Fitting an antibody to a helical face of VapC

The chosen site on the bacterial ribonuclease VapC poses a problem of mixed chemistry. Its helices present aromatic and aliphatic side chains among acidic and basic ones, so a binder must cover greasy surface without stranding charges. All structures and binding effects here are inferred by computation, not observed.

Target sequence: MNKRILVDTSIWVEYFNRPESEYAQRLAEFLEMEAVCVTGIILAELLQGAKTDAEFELLRKNLKVLPLLKESEKTWEKVGKLSFELQRKGTVIPLTDCLIAVLAQENNCQVFTLHNHFTHVPQLEII

Starting antibody Fv: VH: QVQLVESGGGLIQPGGSLRLSCAASGFTVSSRRMSWVRQAPGKGLEWVSVIDADDETYYADSVKGRFTISRDNSKNTLYLQMNSLRAEDTAVYYCARVGVIFQAFAYWGQGTLVTVSS VL: QSALTQPPSASGSPGQSVTISCTGTSSDSELLDYLSWYQQHPGKAPKLMIYEVSRRPSGVPDRFSGSKSGNTASLTVSGLQAEDEADYYCSSYRLSEDNYVFGGGTKLTVL

A model of the two together, with the target as the first chain:
Amino acid sequence: MNKRILVDTSIWVEYFNRPESEYAQRLAEFLEMEAVCVTGIILAELLQGAKTDAEFELLRKNLKVLPLLKESEKTWEKVGKLSFELQRKGTVIPLTDCLIAVLAQENNCQVFTLHNHFTHVPQLEII
Amino acid sequence: QVQLVESGGGLIQPGGSLRLSCAASGFTVSSRRMSWVRQAPGKGLEWVSVIDADDETYYADSVKGRFTISRDNSKNTLYLQMNSLRAEDTAVYYCARVGVIFQAFAYWGQGTLVTVSS
Amino acid sequence: QSALTQPPSASGSPGQSVTISCTGTSSDSELLDYLSWYQQHPGKAPKLMIYEVSRRPSGVPDRFSGSKSGNTASLTVSGLQAEDEADYYCSSYRLSEDNYVFGGGTKLTVL
């Protein structure tokens, strides 16, 4: 079974800025395996980081090749529940990261990230 | 490993039609930006056409209106339909895959020869 | 006829460095932003050597390097070896038109 990998913005930034790094090389391998997916929020975060109109358009065109994981009304309820439950345990995670975590759970994805706070999310496979 | 195998080349008279095929393996053709590039005998490389992952197509001016790029995802195959062929279309036609997140031709087939001659 | 101009030939002796140029027109300001280089031996398909001006794909020796200055991109082959004898093409991706162009090619001879 080929598990898909949801790559968050922290890894994508590493890939673009330090292409020789171990993280960048791992992402390149995952891209060639057709294992990588994106979410709308990750796409938006990458696009808003573009410094010029040309960079924005190139990034938009390049990322179109990746499957986009879509949220439903139930996704948003799960995001609210996750954020609520983590807060009661003393953990505050940005709502956008809760969305990424829930979409990974819904799609049985592994999460490739530099952020430690994803370790607080139950039943999430982090690589 | 990525493999691209072109077929369908041959000898055709001016004004004729021919369809080239590019069988892909090691990746899903629908998930990638795919291109045709040609090389006339003894000449340099010339870009012909590209189809992107959302099925938008673009063509070199020299072939617009005569050539159509397409793909059949069930067969994992890229096509080039060539109509109204001219002598100057004589070339080796290469199938190429554009990089996953960069705009260069990362993988190439071995090519198929199209000869347009009376 | 191409918007990218390469010299038709270049040569060097084994162990030397050779630089192949690729010059864009001044009227097409984006032409060198996304430039790539391809190596082609006789009877073979092209092989990607450099993309995005200076990036080297996995498996390409580090003696191949790319750069640009002004309206000219350059491919430098250092430590020249007999197997480097081939045709070399530059190519550009034109973001505004979502299309591609190739230079006319340079035949590199190893003396």

Numbering runs sequentially along each chain, not by an antibody scheme. Each variant is compared with the parent sequence, the best design up to that point.

1. Problem: Describe how heavy-chain R33W/A53P/E56D is predicted to bind compared with the parent sequence. Solution: More tightly, and it becomes the parent sequence. In CDR-H1, heavy-chain R33 has no lasting contact, whereas tryptophan lies against target L58 and K61 and hydrogen-bonds to N62. In CDR-H2, proline turns a glancing contact into packing against target K61 and K64, while position 56 stays unengaged. Both rings plausibly cover the hydrocarbon stems of lysines, though the credit is shared.

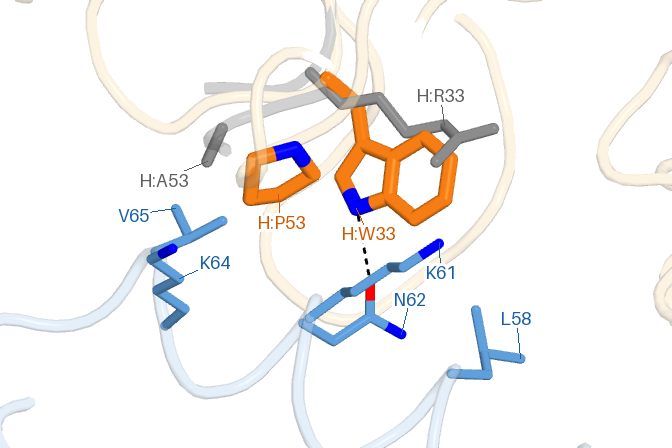
Heavy-chain R33W/A53P near target L58, K61, N62 and K64, with old side chains gray, new ones orange and target residues blue. Here and below, any dashes link polar atoms that lie close in one sampled model; some don't hold up in repeat predictions, and the text doesn't count them.

2. Problem: True or false: heavy-chain R32V/I101V with light-chain P57A is predicted to bind less tightly than the parent sequence. Solution: True. Heavy-chain position 32 loses its salt bridge to target E34. In CDR-H3, the shorter V101 gives up target Y15 and L63, though it reaches L66. Light-chain position 57 only brushes target E32 either way. Poorer hydrophobic coverage may contribute.

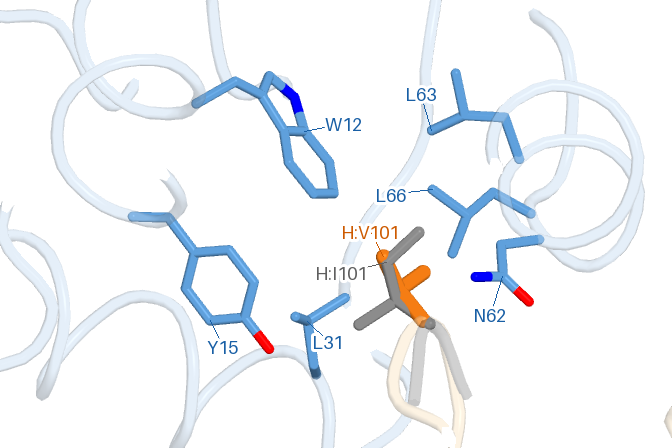
Heavy-chain I101V with target W12, Y15, L31, L63 and L66.

3. Problem: What's the predicted binding verdict on heavy-chain D54S? Solution: Unfavorable: weaker binding. The aspartate forms salt bridges with target R60 and K64, which neutral serine merely grazes. Those pairings apparently outweigh the aspartate's closeness to the like-charged target E57.

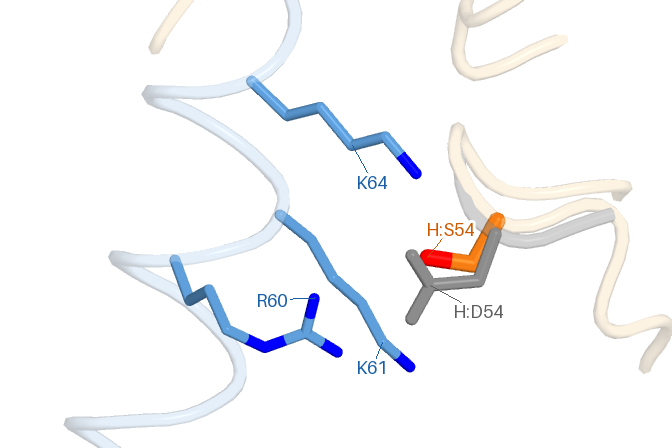
Heavy-chain D54S with target R60, K61 and K64.

4. Problem: Rate heavy-chain R32S as positive, negative or null for predicted affinity. Solution: Null, most likely, so the parent sequence stands. Serine forfeits the salt bridge to target E34 and most contact with V65. This ion pair seems dispensable, perhaps because water solvates the separated charges about as well.

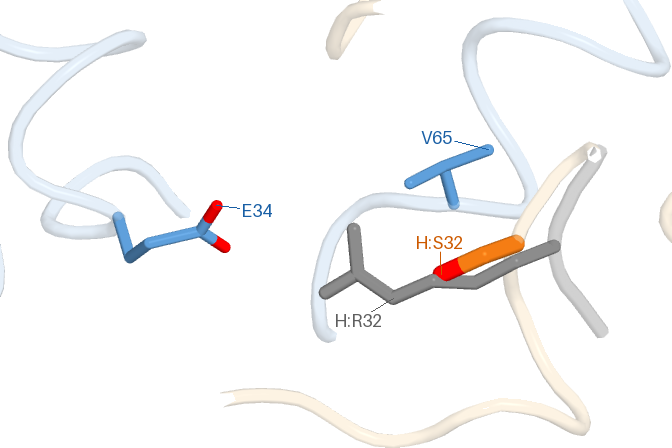
Heavy-chain R32S with target E34 and V65.

5. Problem: Does heavy-chain S30G/R32Y/W33R weaken modelled binding? Solution: Yes, greatly. Restoring heavy-chain R33 removes the tryptophan's contacts with target L58, K61 and N62 and sets a positive charge beside K61. That is the likeliest cause, since heavy-chain Y32 still engages target E34, now by a hydrogen bond, and position 30 has no persistent contact in either form.

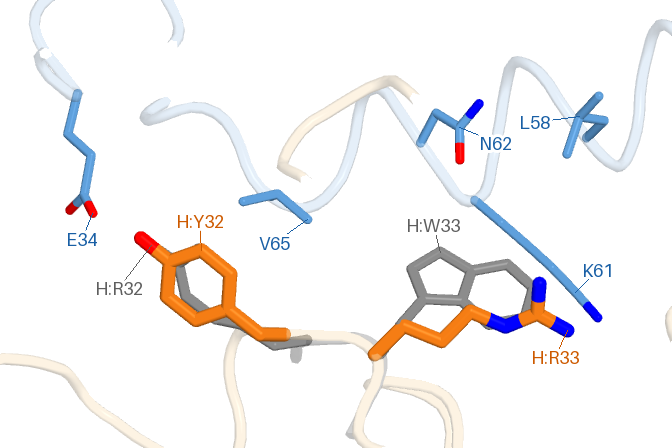
Heavy-chain R32Y/W33R with target E34, L58, K61 and N62.

6. Problem: Describe how heavy-chain R32Y/R97V with light-chain L95F is expected to bind compared with the parent sequence. Solution: Much more weakly. Both heavy-chain arginines lose their salt bridges to target E34, and heavy-chain W33 loses its hydrogen bond to target N62. In CDR-L3, phenylalanine meets the same target A54 and L58 as leucine. Target E34 may need one positive partner, but no mutation is isolated here.

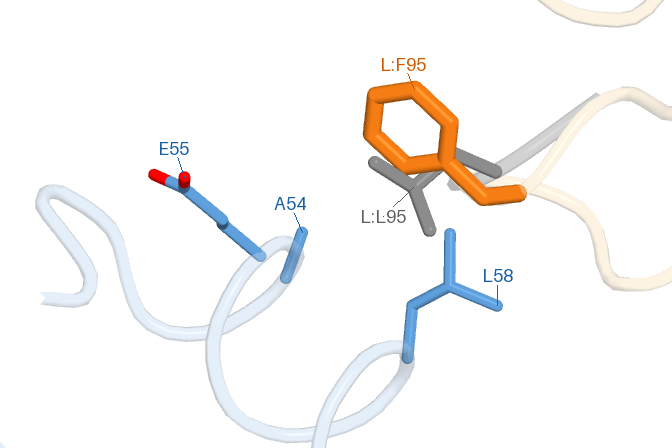
Light-chain L95F with target A54, E55 and L58.

7. Problem: True or false: heavy-chain W33R/I101F with light-chain L95F is predicted to bind less tightly than the parent sequence. Solution: True. Heavy-chain R33 again faces target K61, and light-chain F95 adds no partner. Heavy-chain F101 extends the isoleucine's contacts to target F16 and L59, so a benefit there could be masked by losing the tryptophan.

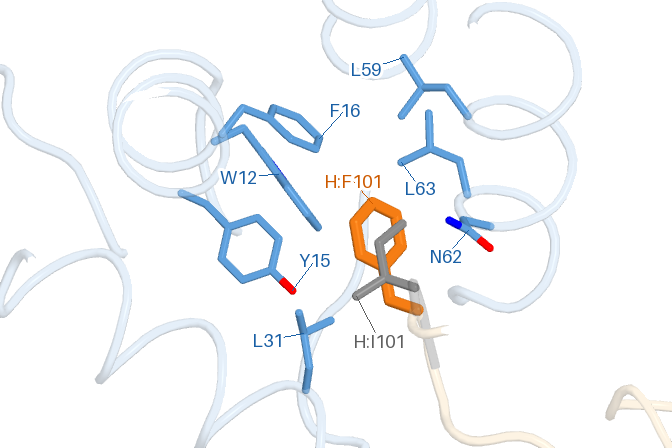
Heavy-chain I101F with target W12, Y15, F16 and L59.

8. Problem: What's the predicted binding verdict on heavy-chain D54L/Y107F with light-chain R55K? Solution: Unfavorable: much weaker binding. Heavy-chain L54 rests against target K61 and K64 but cannot form the bridges to R60 and K64. Light-chain K55 keeps target P19 yet loses Y15, including a backbone hydrogen bond. Heavy-chain F107 drops only a faint contact with target E32. The lost polar interactions probably matter most.

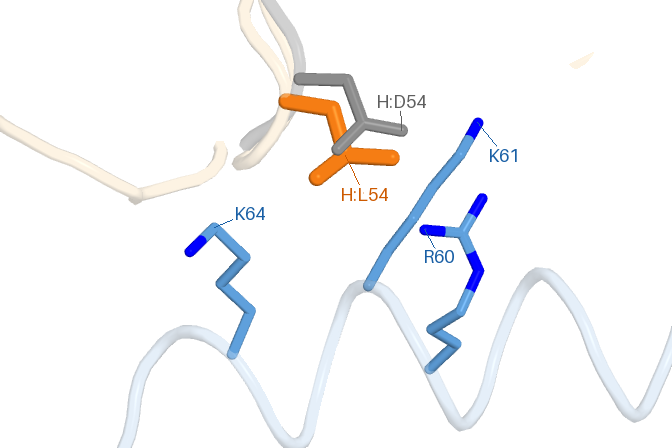
Heavy-chain D54L with target R60, K61 and K64.

9. Problem: Rate heavy-chain R32T/W33H with light-chain E52Y as positive, negative or null for predicted affinity. Solution: Strongly negative, most likely. Heavy-chain H33 retains target K61 but loses L58 and N62, and heavy-chain T32 gives up target E34. Light-chain Y52 gains packing against target Y15. As serine is tolerated at heavy-chain position 32, the smaller ring at 33 is the main suspect.

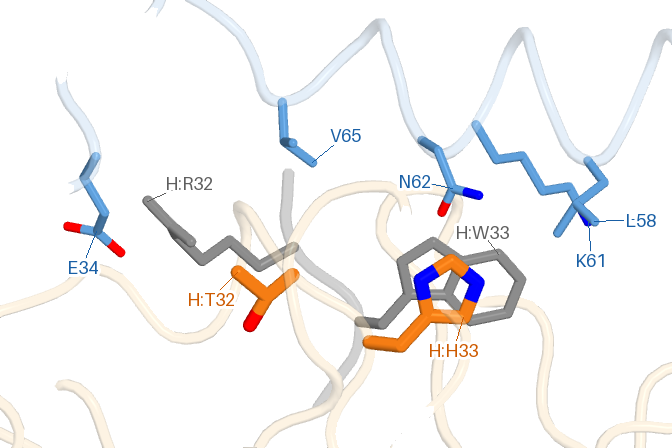
Heavy-chain R32T/W33H with target E34, L58, K61 and N62.

10. Problem: Does heavy-chain R32E/V100T with light-chain R55Q weaken modelled binding? Solution: Yes, it does. Heavy-chain E32 puts an acid next to target E34, heavy-chain T100 trades target V65 for L31, and light-chain Q55 loses its hold on target Y15. Repulsion may cost more than simply removing a salt bridge, though all three mutations could contribute.

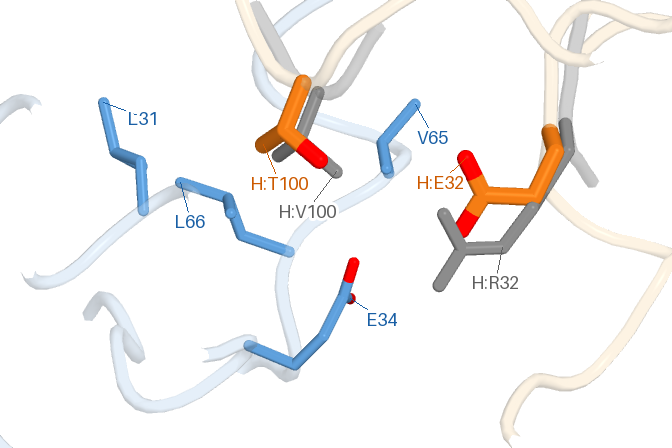
Heavy-chain R32E/V100T with target L31, E34 and V65.

11. Problem: Describe how heavy-chain V100E is predicted to bind compared with the parent sequence. Solution: More weakly. Valine sits against target V65, and glutamate also reaches L66 and E34. The wider contact presumably fails to pay for placing a carboxylate beside another acid and among nonpolar side chains.

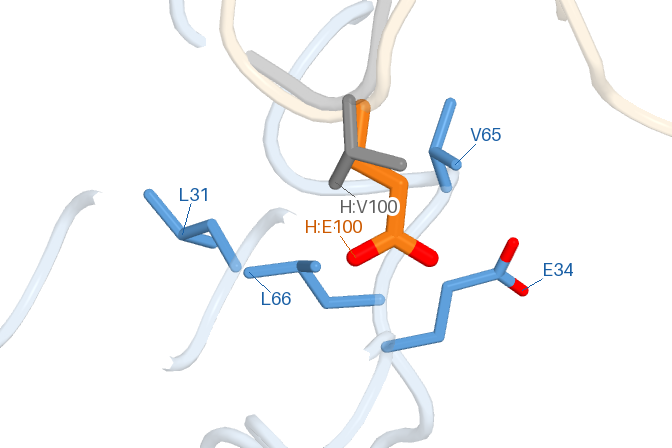
Heavy-chain V100E with target E34, V65 and L66.

12. Problem: True or false: heavy-chain I101P is predicted to bind less tightly than the parent sequence. Solution: False; modelled binding is tighter, and this variant becomes the parent sequence. Proline keeps none of the isoleucine's contacts with target W12, Y15, L31, N62 and L63, although heavy-chain V100 and F102 take up target L31 and W12, respectively. The contacts do not readily explain the gain; a stiffer CDR-H3 is one possibility.

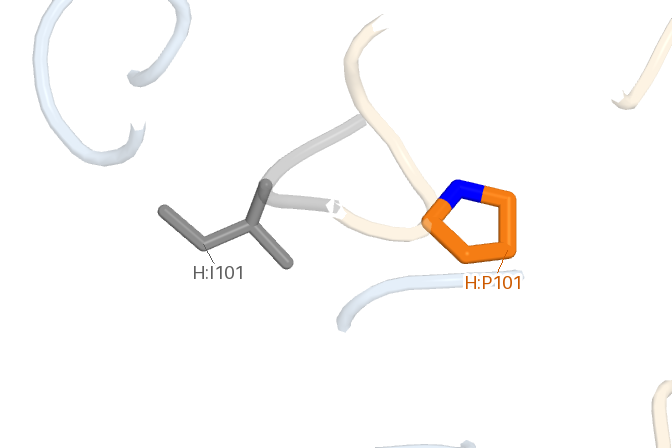
Heavy-chain I101P, with no target residue close enough to draw.

13. Problem: What's the predicted binding verdict on heavy-chain R97F/G99S with light-chain P57I? Solution: Unfavorable: weaker binding. Heavy-chain F97 leans against target E34 where arginine makes a salt bridge, heavy-chain S99 only skims that acid, and light-chain I57 meets target E32. Nonpolar groups probably suit these carboxylates poorly. Heavy-chain V100 and F102 also lose their recent contacts.

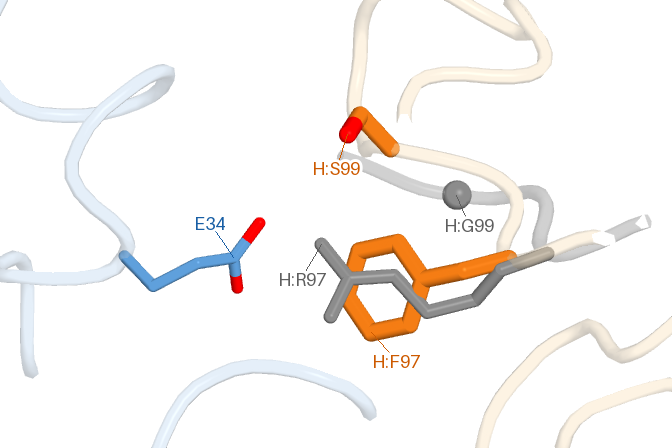
Heavy-chain R97F/G99S with target E34.

14. Problem: Rate heavy-chain S31K/G99R/P101F as positive, negative or null for predicted affinity. Solution: Positive, most likely, making this the parent sequence. The pose shifts, and heavy-chain F101, unlike proline, nestles among target W12, Y15, F16, L59 and L63, with a backbone hydrogen bond to N62. Heavy-chain R99, replacing a scarcely engaged glycine, hydrogen-bonds to target Y15, while heavy-chain K31 remains peripheral. Filling the hydrophobic patch is an attractive explanation, but the mutations are not tested separately.

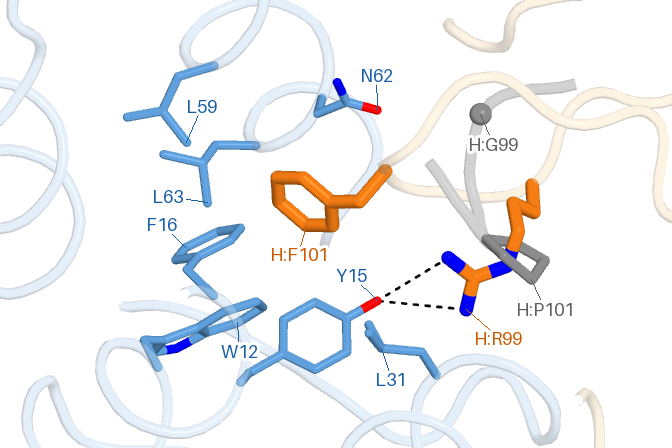
Heavy-chain G99R/P101F with target W12, Y15, F16, L59, N62 and L63.

15. Problem: Does heavy-chain W33E weaken modelled binding? Solution: Yes, greatly. Tryptophan covers target L58, K61, N62 and V65, whereas glutamate holds no lasting contact, even with the oppositely charged K61. With arginine and histidine also appearing in weaker variants, this position seems to need a broad aromatic surface.

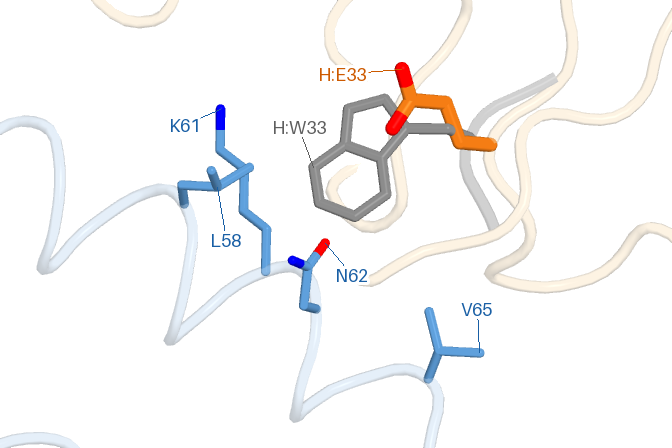
Heavy-chain W33E with target L58, K61, N62 and V65.

16. Problem: Describe how heavy-chain K31Q/P53I with light-chain L95I is expected to bind compared with the parent sequence. Solution: Much more weakly. Heavy-chain Q31 stays marginal, heavy-chain I53 adds target V65, and light-chain I95 adds target E55. Elsewhere, heavy-chain W33 loses target N62 and heavy-chain R99 loses its hydrogen bond to target Y15. The direct contacts do not explain so large a drop; replacing proline may alter the loop's shape.

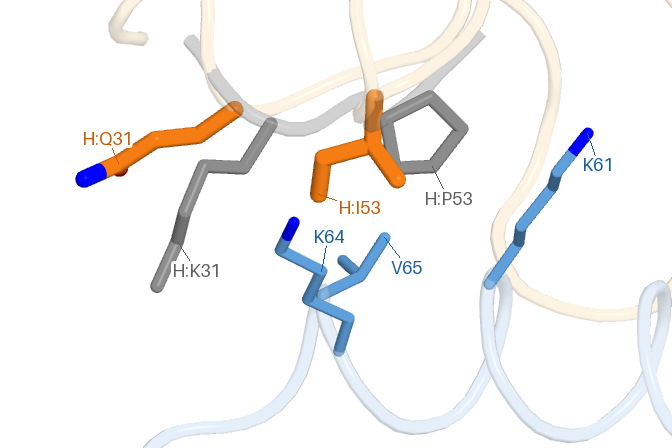
Heavy-chain K31Q/P53I with target K61, K64 and V65.

The best design is variant 14, carrying heavy-chain S31K/R33W/A53P/E56D/G99R/I101F. It has a confidently modelled interface and is predicted to bind far better than the starting antibody.

Final sequence: VH: QVQLVESGGGLIQPGGSLRLSCAASGFTVSKRWMSWVRQAPGKGLEWVSVIDPDDDTYYADSVKGRFTISRDNSKNTLYLQMNSLRAEDTAVYYCARVRVFFQAFAYWGQGTLVTVSS VL: QSALTQPPSASGSPGQSVTISCTGTSSDSELLDYLSWYQQHPGKAPKLMIYEVSRRPSGVPDRFSGSKSGNTASLTVSGLQAEDEADYYCSSYRLSEDNYVFGGGTKLTVL

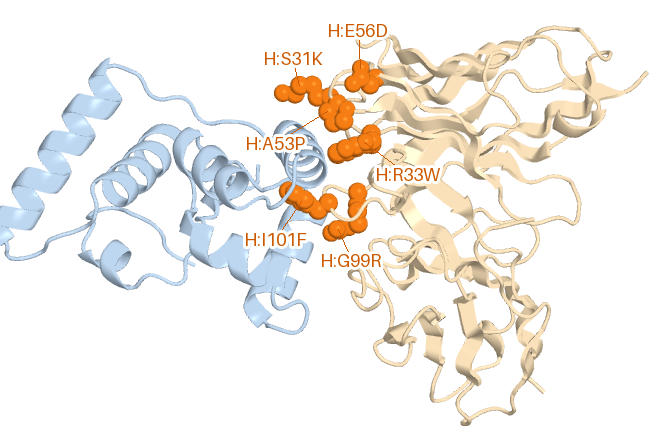
The final complex, with the target pale blue, the binder pale orange and side chains that differ from the start as orange spheres.

The predictions favor tryptophan at heavy-chain position 33, spanning target L58 to V65, and aspartate at heavy-chain 54, pairing with target R60 and K64. Single mutations support both. Evidence from combined mutations favors heavy-chain P53 against target K61 and K64, heavy-chain R97 opposite target E34, light-chain R55 at the backbone of target Y15, and heavy-chain F101 in the patch around target W12, Y15 and F16. Proline's result at 101 shows that direct contact is not the whole story there.

The predictions argue against small or charged residues at heavy-chain 33, neutral ones at 54, and acids near target E34, particularly in place of the nonpolar heavy-chain V100. Heavy-chain 32 can give up its arginine for serine with little computed effect.